# Mutating an antibody Fv against ribonuclease P protein component 2

A single glutamine in a loop of the target meets three residues of the starting antibody at once. The target is ribonuclease P protein component 2 from a Candidatus Aenigmatarchaeota archaeon, and the rest of the site mixes hydrophobic helical surfaces with charged side chains. Every structure and binding outcome described here is computed rather than measured.

Target sequence: MKLKTLPPTLRDRKRYILFKIISEEKIDFLQFKEAFFNTVLNFFGEIGFSKISPKFLENLFNEQEYKGVLRVYYKHLSEAILCLGLISRIGESRVNVKIYKVSGTIKSLMESNLKIKKN

Starting Fv: VH: EVQLVESGGGLVQPGGSLKLSCAASGFDISDDAIHWVRQASGKGLEWVGRILNKRAGYATAYAASMRGRLTISRDDSKNTAFLQMNSLKSDDTAMYYCVIEEFILFYQWGQGTLVTVSS VL: DIVMTQSPLSLSVTPGEPASISCRSSQSLVGDDEYDLFEWYLQKPGQSPQPLIYLESLQYSGVPDRFSGSGSGTDFTLKIIRVEAEDAGTYYCMQNEKGLATFGQGTRLEIK

This is the structural model for those sequences.
Amino acid sequence: MKLKTLPPTLRDRKRYILFKIISEEKIDFLQFKEAFFNTVLNFFGEIGFSKISPKFLENLFNEQEYKGVLRVYYKHLSEAILCLGLISRIGESRVNVKIYKVSGTIKSLMESNLKIKKN
Amino acid sequence: EVQLVESGGGLVQPGGSLKLSCAASGFDISDDAIHWVRQASGKGLEWVGRILNKRAGYATAYAASMRGRLTISRDDSKNTAFLQMNSLKSDDTAMYYCVIEEFILFYQWGQGTLVTVSS
Amino acid sequence: DIVMTQSPLSLSVTPGEPASISCRSSQSLVGDDEYDLFEWYLQKPGQSPQPLIYLESLQYSGVPDRFSGSGSGTDFTLKIIRVEAEDAGTYYCMQNEKGLATFGQGTRLEIK
Repeated sequence: MKLKTLPPTLRDRKRYILFKIISEEKIDFLQFKEAFFNTVLNFFGEIGFSKISPKFLENLFNEQEYKGVLRVYYKHLSEAILCLGLISRIGESRVNVKIYKVSGTIKSLMESNLKIKKN
Repeated sequence: EVQLVESGGGLVQPGGSLKLSCAASGFDISDDAIHWVRQASGKGLEWVGRILNKRAGYATAYAASMRGRLTISRDDSKNTAFLQMNSLKSDDTAMYYCVIEEFILFYQWGQGTLVTVSS
Repeated sequence: DIVMTQSPLSLSVTPGEPASISCRSSQSLVGDDEYDLFEWYLQKPGQSPQPLIYLESLQYSGVPDRFSGSGSGTDFTLKIIRVEAEDAGTYYCMQNEKGLATFGQGTRLEIK
């Protein structure tokens, strides 16, 4: 089921991770997602994967900067951050994943990431 | 102060050419996509085209109605984008806005510059 | 090309009353489980467009709480709980799938 506006209790149970993929070469986002999901499965298994409940918000992935948003269950934020940090290659390309912000809402995440400061 | 200012509008005869500028001050636009949107007097907003950043090869896209007559370019060292318009017609008379797409948001709009195509 | 169709094209509302504006896309917007790249704008007379709503339902900074957006896929709605005189102007929906933006034709809101 797809929820476009989550009720408050469901929003309180999610965390959003703003990440950037650092690479000197062009990378394939599908390959990146597979690498992340495989990392989660390798370290935490199917049960751990279900508990973390990772979801990339693909509409929010910026292919120009390789910035994106990963949604996870709040109790397993640390596991998701670990798995992002373990990714060092996509295919033959060296990569590094940098985490810019973690927030309970998309709004807070987006407002804090804008280059234009508000008074 | 953060500003986005269009310039270069004016009166031009049908068949003529005009080059618009969109200059940003107080913030850097080199990582952002830059869009042009126009509005004829008493009419709605019409997307014209956009240019992506350097990482994306400065790739451009144009509305079908504008293809072949427009060229969007940018000079990141001057923090400026350009819209070159050729073979102008009377129905190109409009207010032309530049818009910065930061991340995935059409966040910053300029004040517009008026182009009048009249004999 | 994705065509955005607004309804109604003109709306006249008594101050303090609610208003509702619809926008329909010609094809389903591709999105994740929560959000589509869909925005609402207000253009007051003589001004450039002002952003109101991004990602269908999230308010830009400084936008009053009386504005709310909803919808997904093909059908989107902007609601104003209690219209105020300063809300007069033309409202536009916009989608930005794959960086190829298109706007609705606009809805003029007049205050009686």

Antibody residues are marked HC (heavy chain) or LC (light chain), and numbering is sequential along each chain. Initially, HC CDR2 surrounds that glutamine, target Q64, while HC CDR3 lies against target L60, M110 and L114 to I116. LC CDR1 reaches target K55, N59 and R71. Each round mutates the template, the best design so far.

## Round 1: HC F103W + LC E56Y

HC F103 in CDR3 sits among target L18, L60, N62, K67 and M110, whereas LC E56 has no stable target contact. Predicted affinity rises, and the variant becomes the template.

HC W103 reaches target V69 and N113 and hydrogen-bonds to the L60 backbone. The indole offers more surface and an NH donor that phenylalanine lacks. It is the likelier contributor because LC Y56 stays off the target, although neither mutation is tested alone.

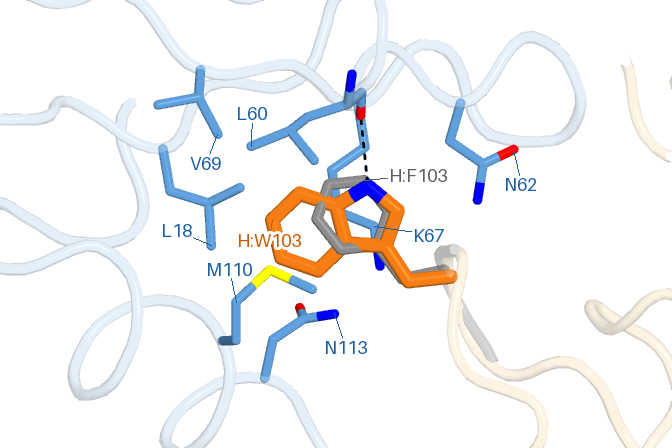
HC F103W among target L18, L60, V69, M110 and N113, with the old side chain gray, the new one orange and target residues blue. Only one of the repeated predictions is pictured each time, with dashes for its possible hydrogen bonds; the description keeps to bonds found in a majority of the models.

## Round 2: HC N53H + HC A56S + LC Y54E

In CDR2, HC N53 makes two hydrogen bonds with target Q64, which HC A56 grazes. Framework residue LC Y54 rests on target M110. Predicted affinity falls sharply, and the template stays.

No reliable pose emerges. Histidine may disrupt the hydrogen bonds, and a carboxylate is probably a poor partner for methionine.

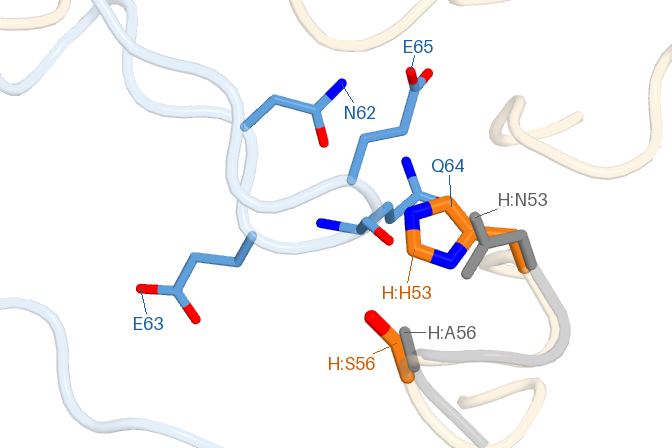
HC N53H + HC A56S overlaid on the template's pose, beside target N62 to E65.

## Round 3: HC F27D + HC D32E + LC Y35G

In the CDR1 loops, HC F27 touches target I116 and HC D32 pairs with target K115. LC Y35 contacts target L57 and I106 and hydrogen-bonds to Y16 and N59. A large fall in predicted affinity rules out the set.

The complex cannot be modelled with confidence. Removing two aromatic rings plausibly costs hydrophobic packing on both chains.

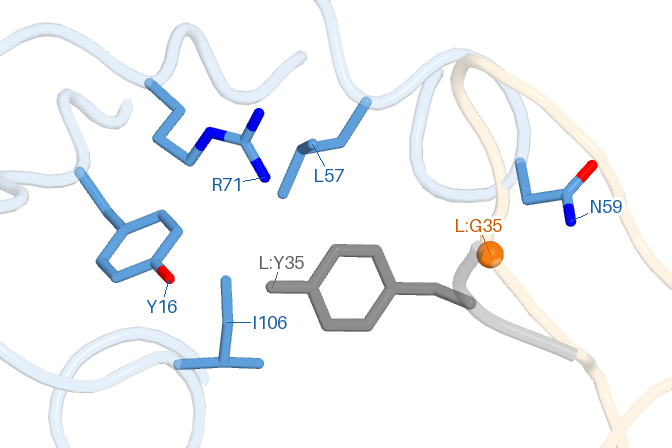
LC Y35G superimposed on the template's pose, with target Y16, L57, N59 and I106.

## Round 4: HC N53R + LC S61I

HC N53 holds target Q64, while LC S61 in CDR2 only brushes target E111 and K118. Predicted affinity falls steeply, and neither mutation is kept.

The pose is too uncertain to assign contacts. Arginine may be too long to reproduce the hydrogen bonds of asparagine.

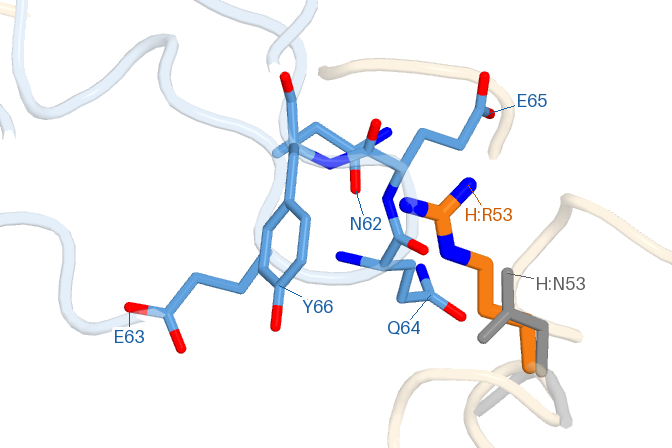
HC N53R placed on the template's pose, near target N62 to Y66.

## Round 5: HC D31E + LC G31K

Both positions lie in CDR1 loops. HC D31 sits against the like-charged target E65, and LC G31 skims target N59. With this pair, predicted affinity rises, and both join the template.

HC E31 remains beside target E65, LC K31 finds no lasting partner, and LC Y35 loses its hydrogen bond to target Y16. These contacts do not explain the gain.

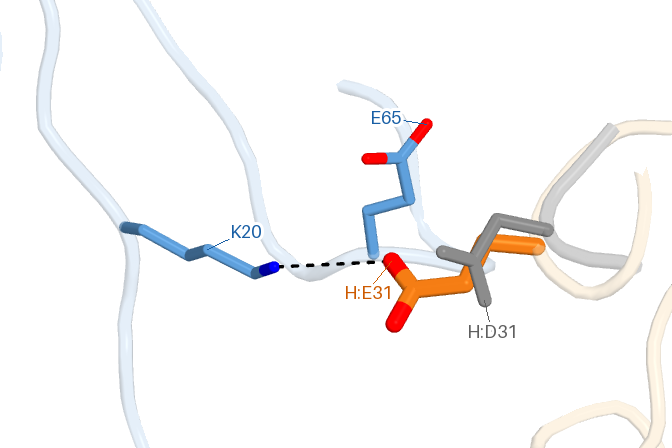
HC D31E with target K20 and E65.

## Round 6: HC A56V + HC G57D + HC Y107N

In CDR2, HC A56 scarcely reaches target Q64 and HC G57 has no stable contact. HC Y107 in CDR3 lies on target L114 and I116. Predicted affinity rises, so all three carry forward.

HC V56 now touches target E63, and HC D57 forms a salt bridge with target K26. HC N107 retains target I116, while HC E102 gains a salt bridge to target K115 and a hydrogen bond to the I116 backbone. The new charge pairs may outweigh the few contacts lost.

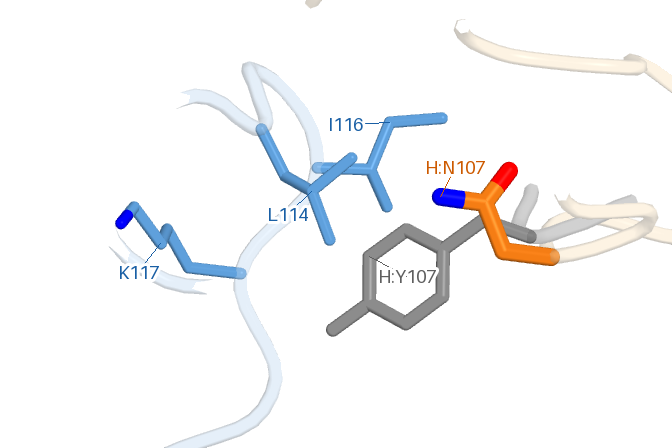
HC Y107N beside target L114, I116 and K117.

## Round 7: HC N53S + HC E102I

HC N53 bonds to target Q64. HC E102 in CDR3 engages both the charge of target K115 and the backbone of K115 and I116. Predicted affinity falls, leaving the template unchanged.

HC S53 keeps the hydrogen bond made by its own backbone but loses the one to the target backbone. HC I102 touches target L114 and K117 without any polar interaction. Either loss could account for the result.

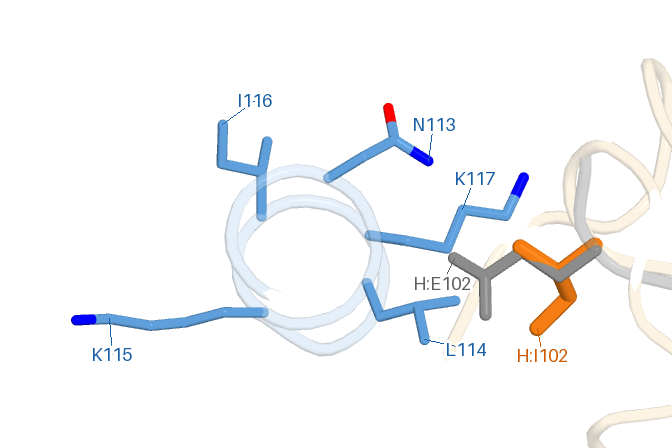
HC E102I along target N113 to K117.

## Round 8: HC I104V + HC L105I + LC L29S

In CDR3, HC I104 contacts target L60 and M110, and HC L105 contacts target M110 and L114. LC L29 in CDR1 has no persistent target contact. The result is a rise in predicted affinity and a new template.

HC V104 and HC I105 keep target L60 and L114, respectively, and both release M110. HC W103 gains target L114, while LC D32 and LC D33 gain hydrogen bonds to target K55 and E58. The loops may settle more favorably, but no single mutation can be credited.

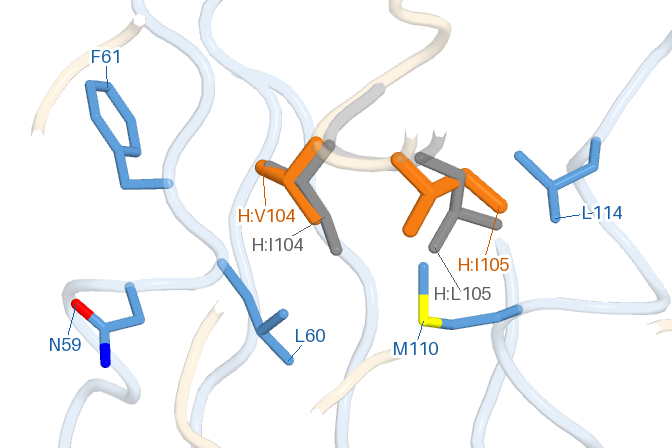
HC I104V + HC L105I with target L60, M110 and L114.

## Round 9: HC N53Q + LC D32E + LC D36I

HC N53 bonds to target Q64. In CDR1, the LC D32 backbone bonds to target K55, and LC D36 lightly touches target N59. Predicted affinity falls, and the variant is dropped.

HC Q53 touches target Q64 without either hydrogen bond, LC E32 loses its bond, and LC I36 remains marginal. An extra methylene may spoil the geometry at either of the first two positions.

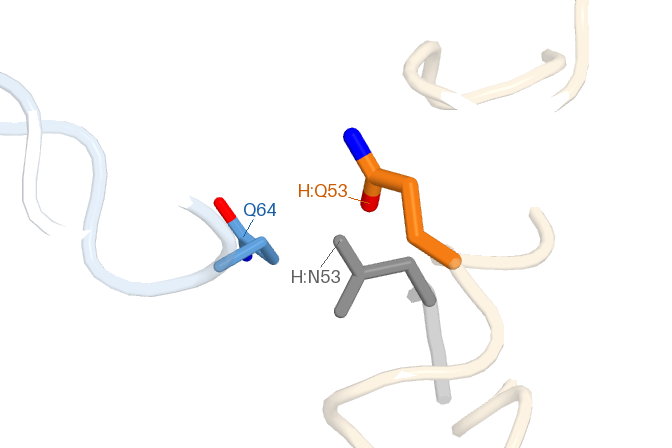
HC N53Q beside target Q64.

## Round 10: HC D28N + HC N53M + HC V56W

HC D28 in CDR1 grazes target K115, HC N53 bonds to target Q64, and HC V56 rests on target E63. The template stands, as predicted affinity falls sharply.

HC N28 stays peripheral, and HC W56 spans target K26 and E63. HC M53 loses both hydrogen bonds, while HC I100 and HC N107 leave target I116. The larger ring apparently cannot compensate.

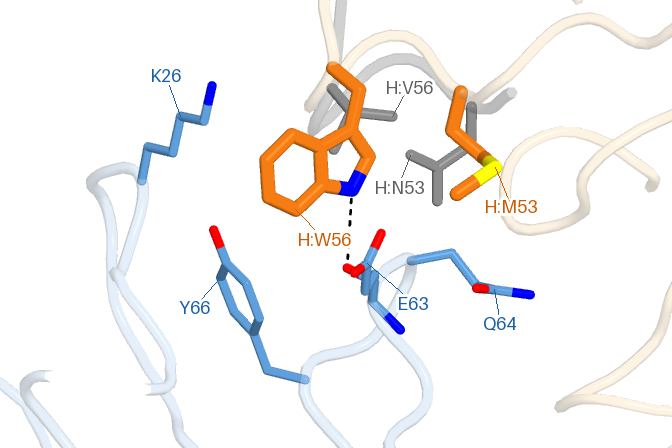
HC V56W + HC N53M with target K26, E63, Q64 and Y66.

## Round 11: HC D32L + LC L55W + LC L58Y

HC D32 forms a salt bridge with target K115 but lies near the acidic E65. In CDR2, LC L55 covers target L60 and M110, and LC L58 touches target K107. Predicted affinity falls by a wide margin, and nothing is retained.

HC L32 loses the bridge, LC W55 adds target I106, and LC Y58 keeps its contact. HC W103 loses its hydrogen bond to target N62 and its packing on K67, suggesting that the added bulk may disturb HC CDR3.

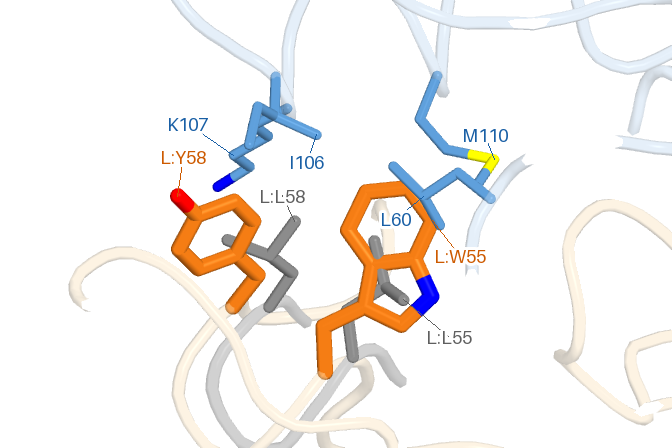
LC L55W + LC L58Y against target L60, I106, K107 and M110.

## Round 12: HC N53Q + HC R55N

Both CDR2 residues hydrogen-bond to the backbone of target Q64, and HC R55 also lies against target Q64 and Y66. A steep fall in predicted affinity leaves the template in place.

HC Q53 loses its hydrogen bonds. HC N55 keeps its bond but gives up the packing. The larger fall than in round 9 suggests that arginine's reach matters, although the accompanying mutations differ.

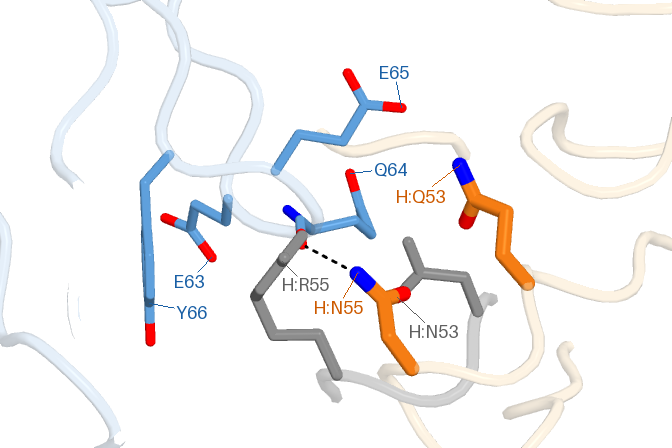
HC R55N + HC N53Q beside target E63 to Y66.

## Round 13: HC D28N + HC N53D

HC D28 is at the fringe of target K115, and HC N53 is doubly bonded to target Q64. Predicted affinity falls sharply, so the pair is discarded.

HC N28 changes little. HC D53 loses both bonds, and HC R55 shifts from target Y66 to a salt bridge with E65. Aspartate matches asparagine in size but lacks its side-chain donor, which points to a need for the amide.

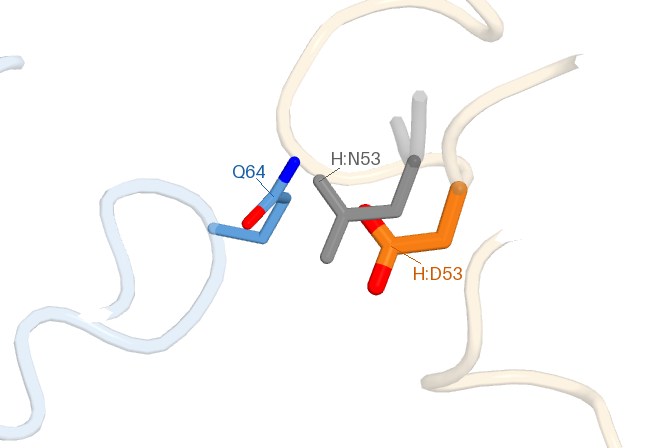
HC N53D next to target Q64.

## Round 14: HC E31R + HC N53Q + HC R55L

HC E31 adjoins the like-charged target E65, while HC N53 and HC R55 grip target Q64. Predicted affinity falls far below that of the template, which is kept.

HC R31 touches target E65 without forming a salt bridge. HC Q53 and HC L55 contact target Q64 without hydrogen bonds, and HC W103 loses its bond to target N62. These losses probably exceed any relief of charge repulsion.

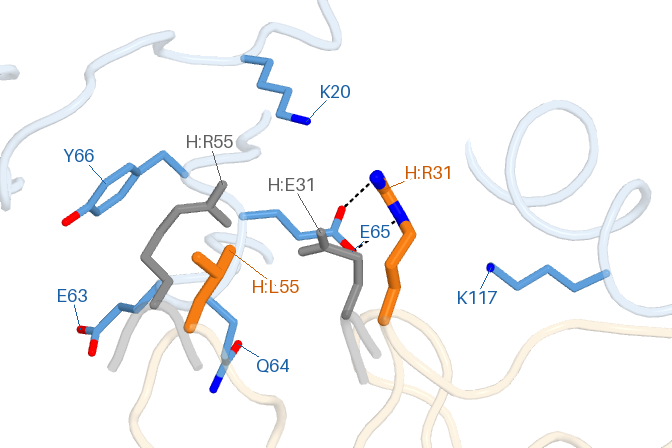
HC R55L + HC E31R with target Q64, E65 and Y66.

## Round 15: HC I100P + HC N107R

HC I100 and HC N107, on opposite flanks of CDR3, both touch target I116. The pair brings a large fall in predicted affinity and is set aside.

Neither replacement holds a target contact, and HC N53 loses its bond to the target Q64 backbone. Proline may distort the loop, and arginine may be repelled by this lysine-rich stretch of the target.

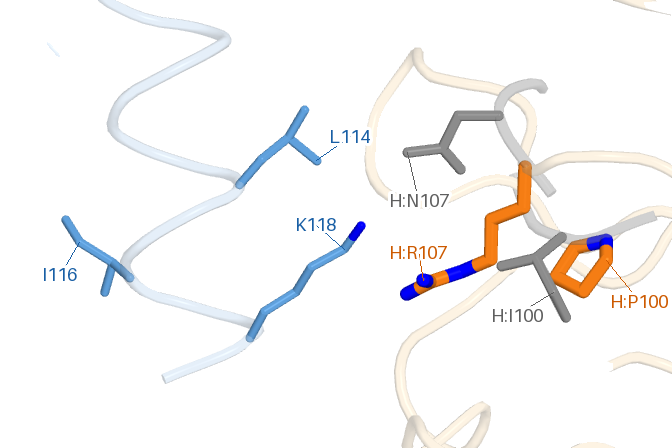
HC N107R + HC I100P near target L114, I116 and K118.

## Round 16: HC N107D + LC V30G + LC E34Q

HC N107 touches target I116. In CDR1, LC V30 brushes target N59, and LC E34 forms salt bridges with target K14 and R71 and a hydrogen bond with Y16. Predicted affinity falls, and the template is retained.

LC Q34 only grazes target R71, LC G30 has no stable contact, and HC D107 makes only glancing ones. Loss of the charge facing two basic target residues is a likely contributor.

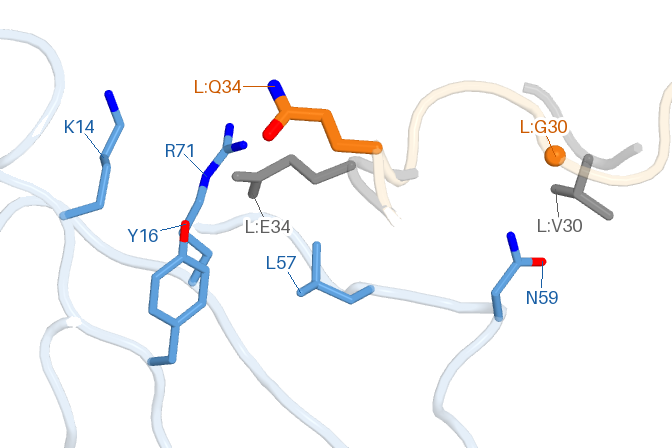
LC E34Q + LC V30G with target K14, Y16, N59 and R71.

## The resulting design

The best design is the round 8 template. It carries HC D31E + A56V + G57D + F103W + I104V + L105I + Y107N and LC L29S + G31K + E56Y. Its predicted affinity is far above that of the start, and its interface is modelled with confidence.

Final Fv: VH: EVQLVESGGGLVQPGGSLKLSCAASGFDISEDAIHWVRQASGKGLEWVGRILNKRVDYATAYAASMRGRLTISRDDSKNTAFLQMNSLKSDDTAMYYCVIEEWVIFNQWGQGTLVTVSS VL: DIVMTQSPLSLSVTPGEPASISCRSSQSSVKDDEYDLFEWYLQKPGQSPQPLIYLYSLQYSGVPDRFSGSGSGTDFTLKIIRVEAEDAGTYYCMQNEKGLATFGQGTRLEIK

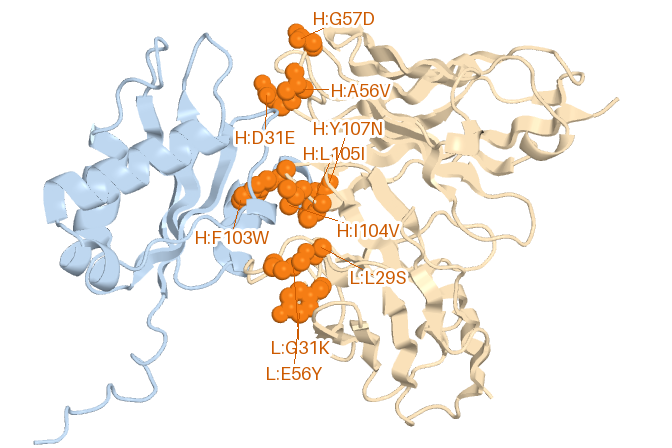
The final complex, with the target pale blue, the antibody pale orange and side chains that differ from the start as orange spheres.

## What the target wants from a binder

Because every round combines mutations, preferences at single positions are inferences. The predictions favor a large aromatic with a hydrogen-bond donor at HC 103, set among target L18, V69 and M110. Moderately sized aliphatic residues at HC 100, HC 104, HC 105 and LC 55 cover target L60, M110, L114 and I116.

At target Q64, they favor a short amide at HC 53 and a long arginine at HC 55. Every variant that replaces HC N53 has lower predicted affinity. Acidic side chains suit the target's basic residues: HC D32 and HC E102 at target K115, HC D57 at target K26, and LC E34 at target K14 and R71.

The predictions argue against removing these charge pairs, stripping the aromatics at HC 27, LC 35 and LC 54, or placing proline at HC 100 and a charge at HC 107. They also disfavor bulky rings at HC 56 and LC 55, whose extra contacts come in variants that lose hydrogen bonds elsewhere.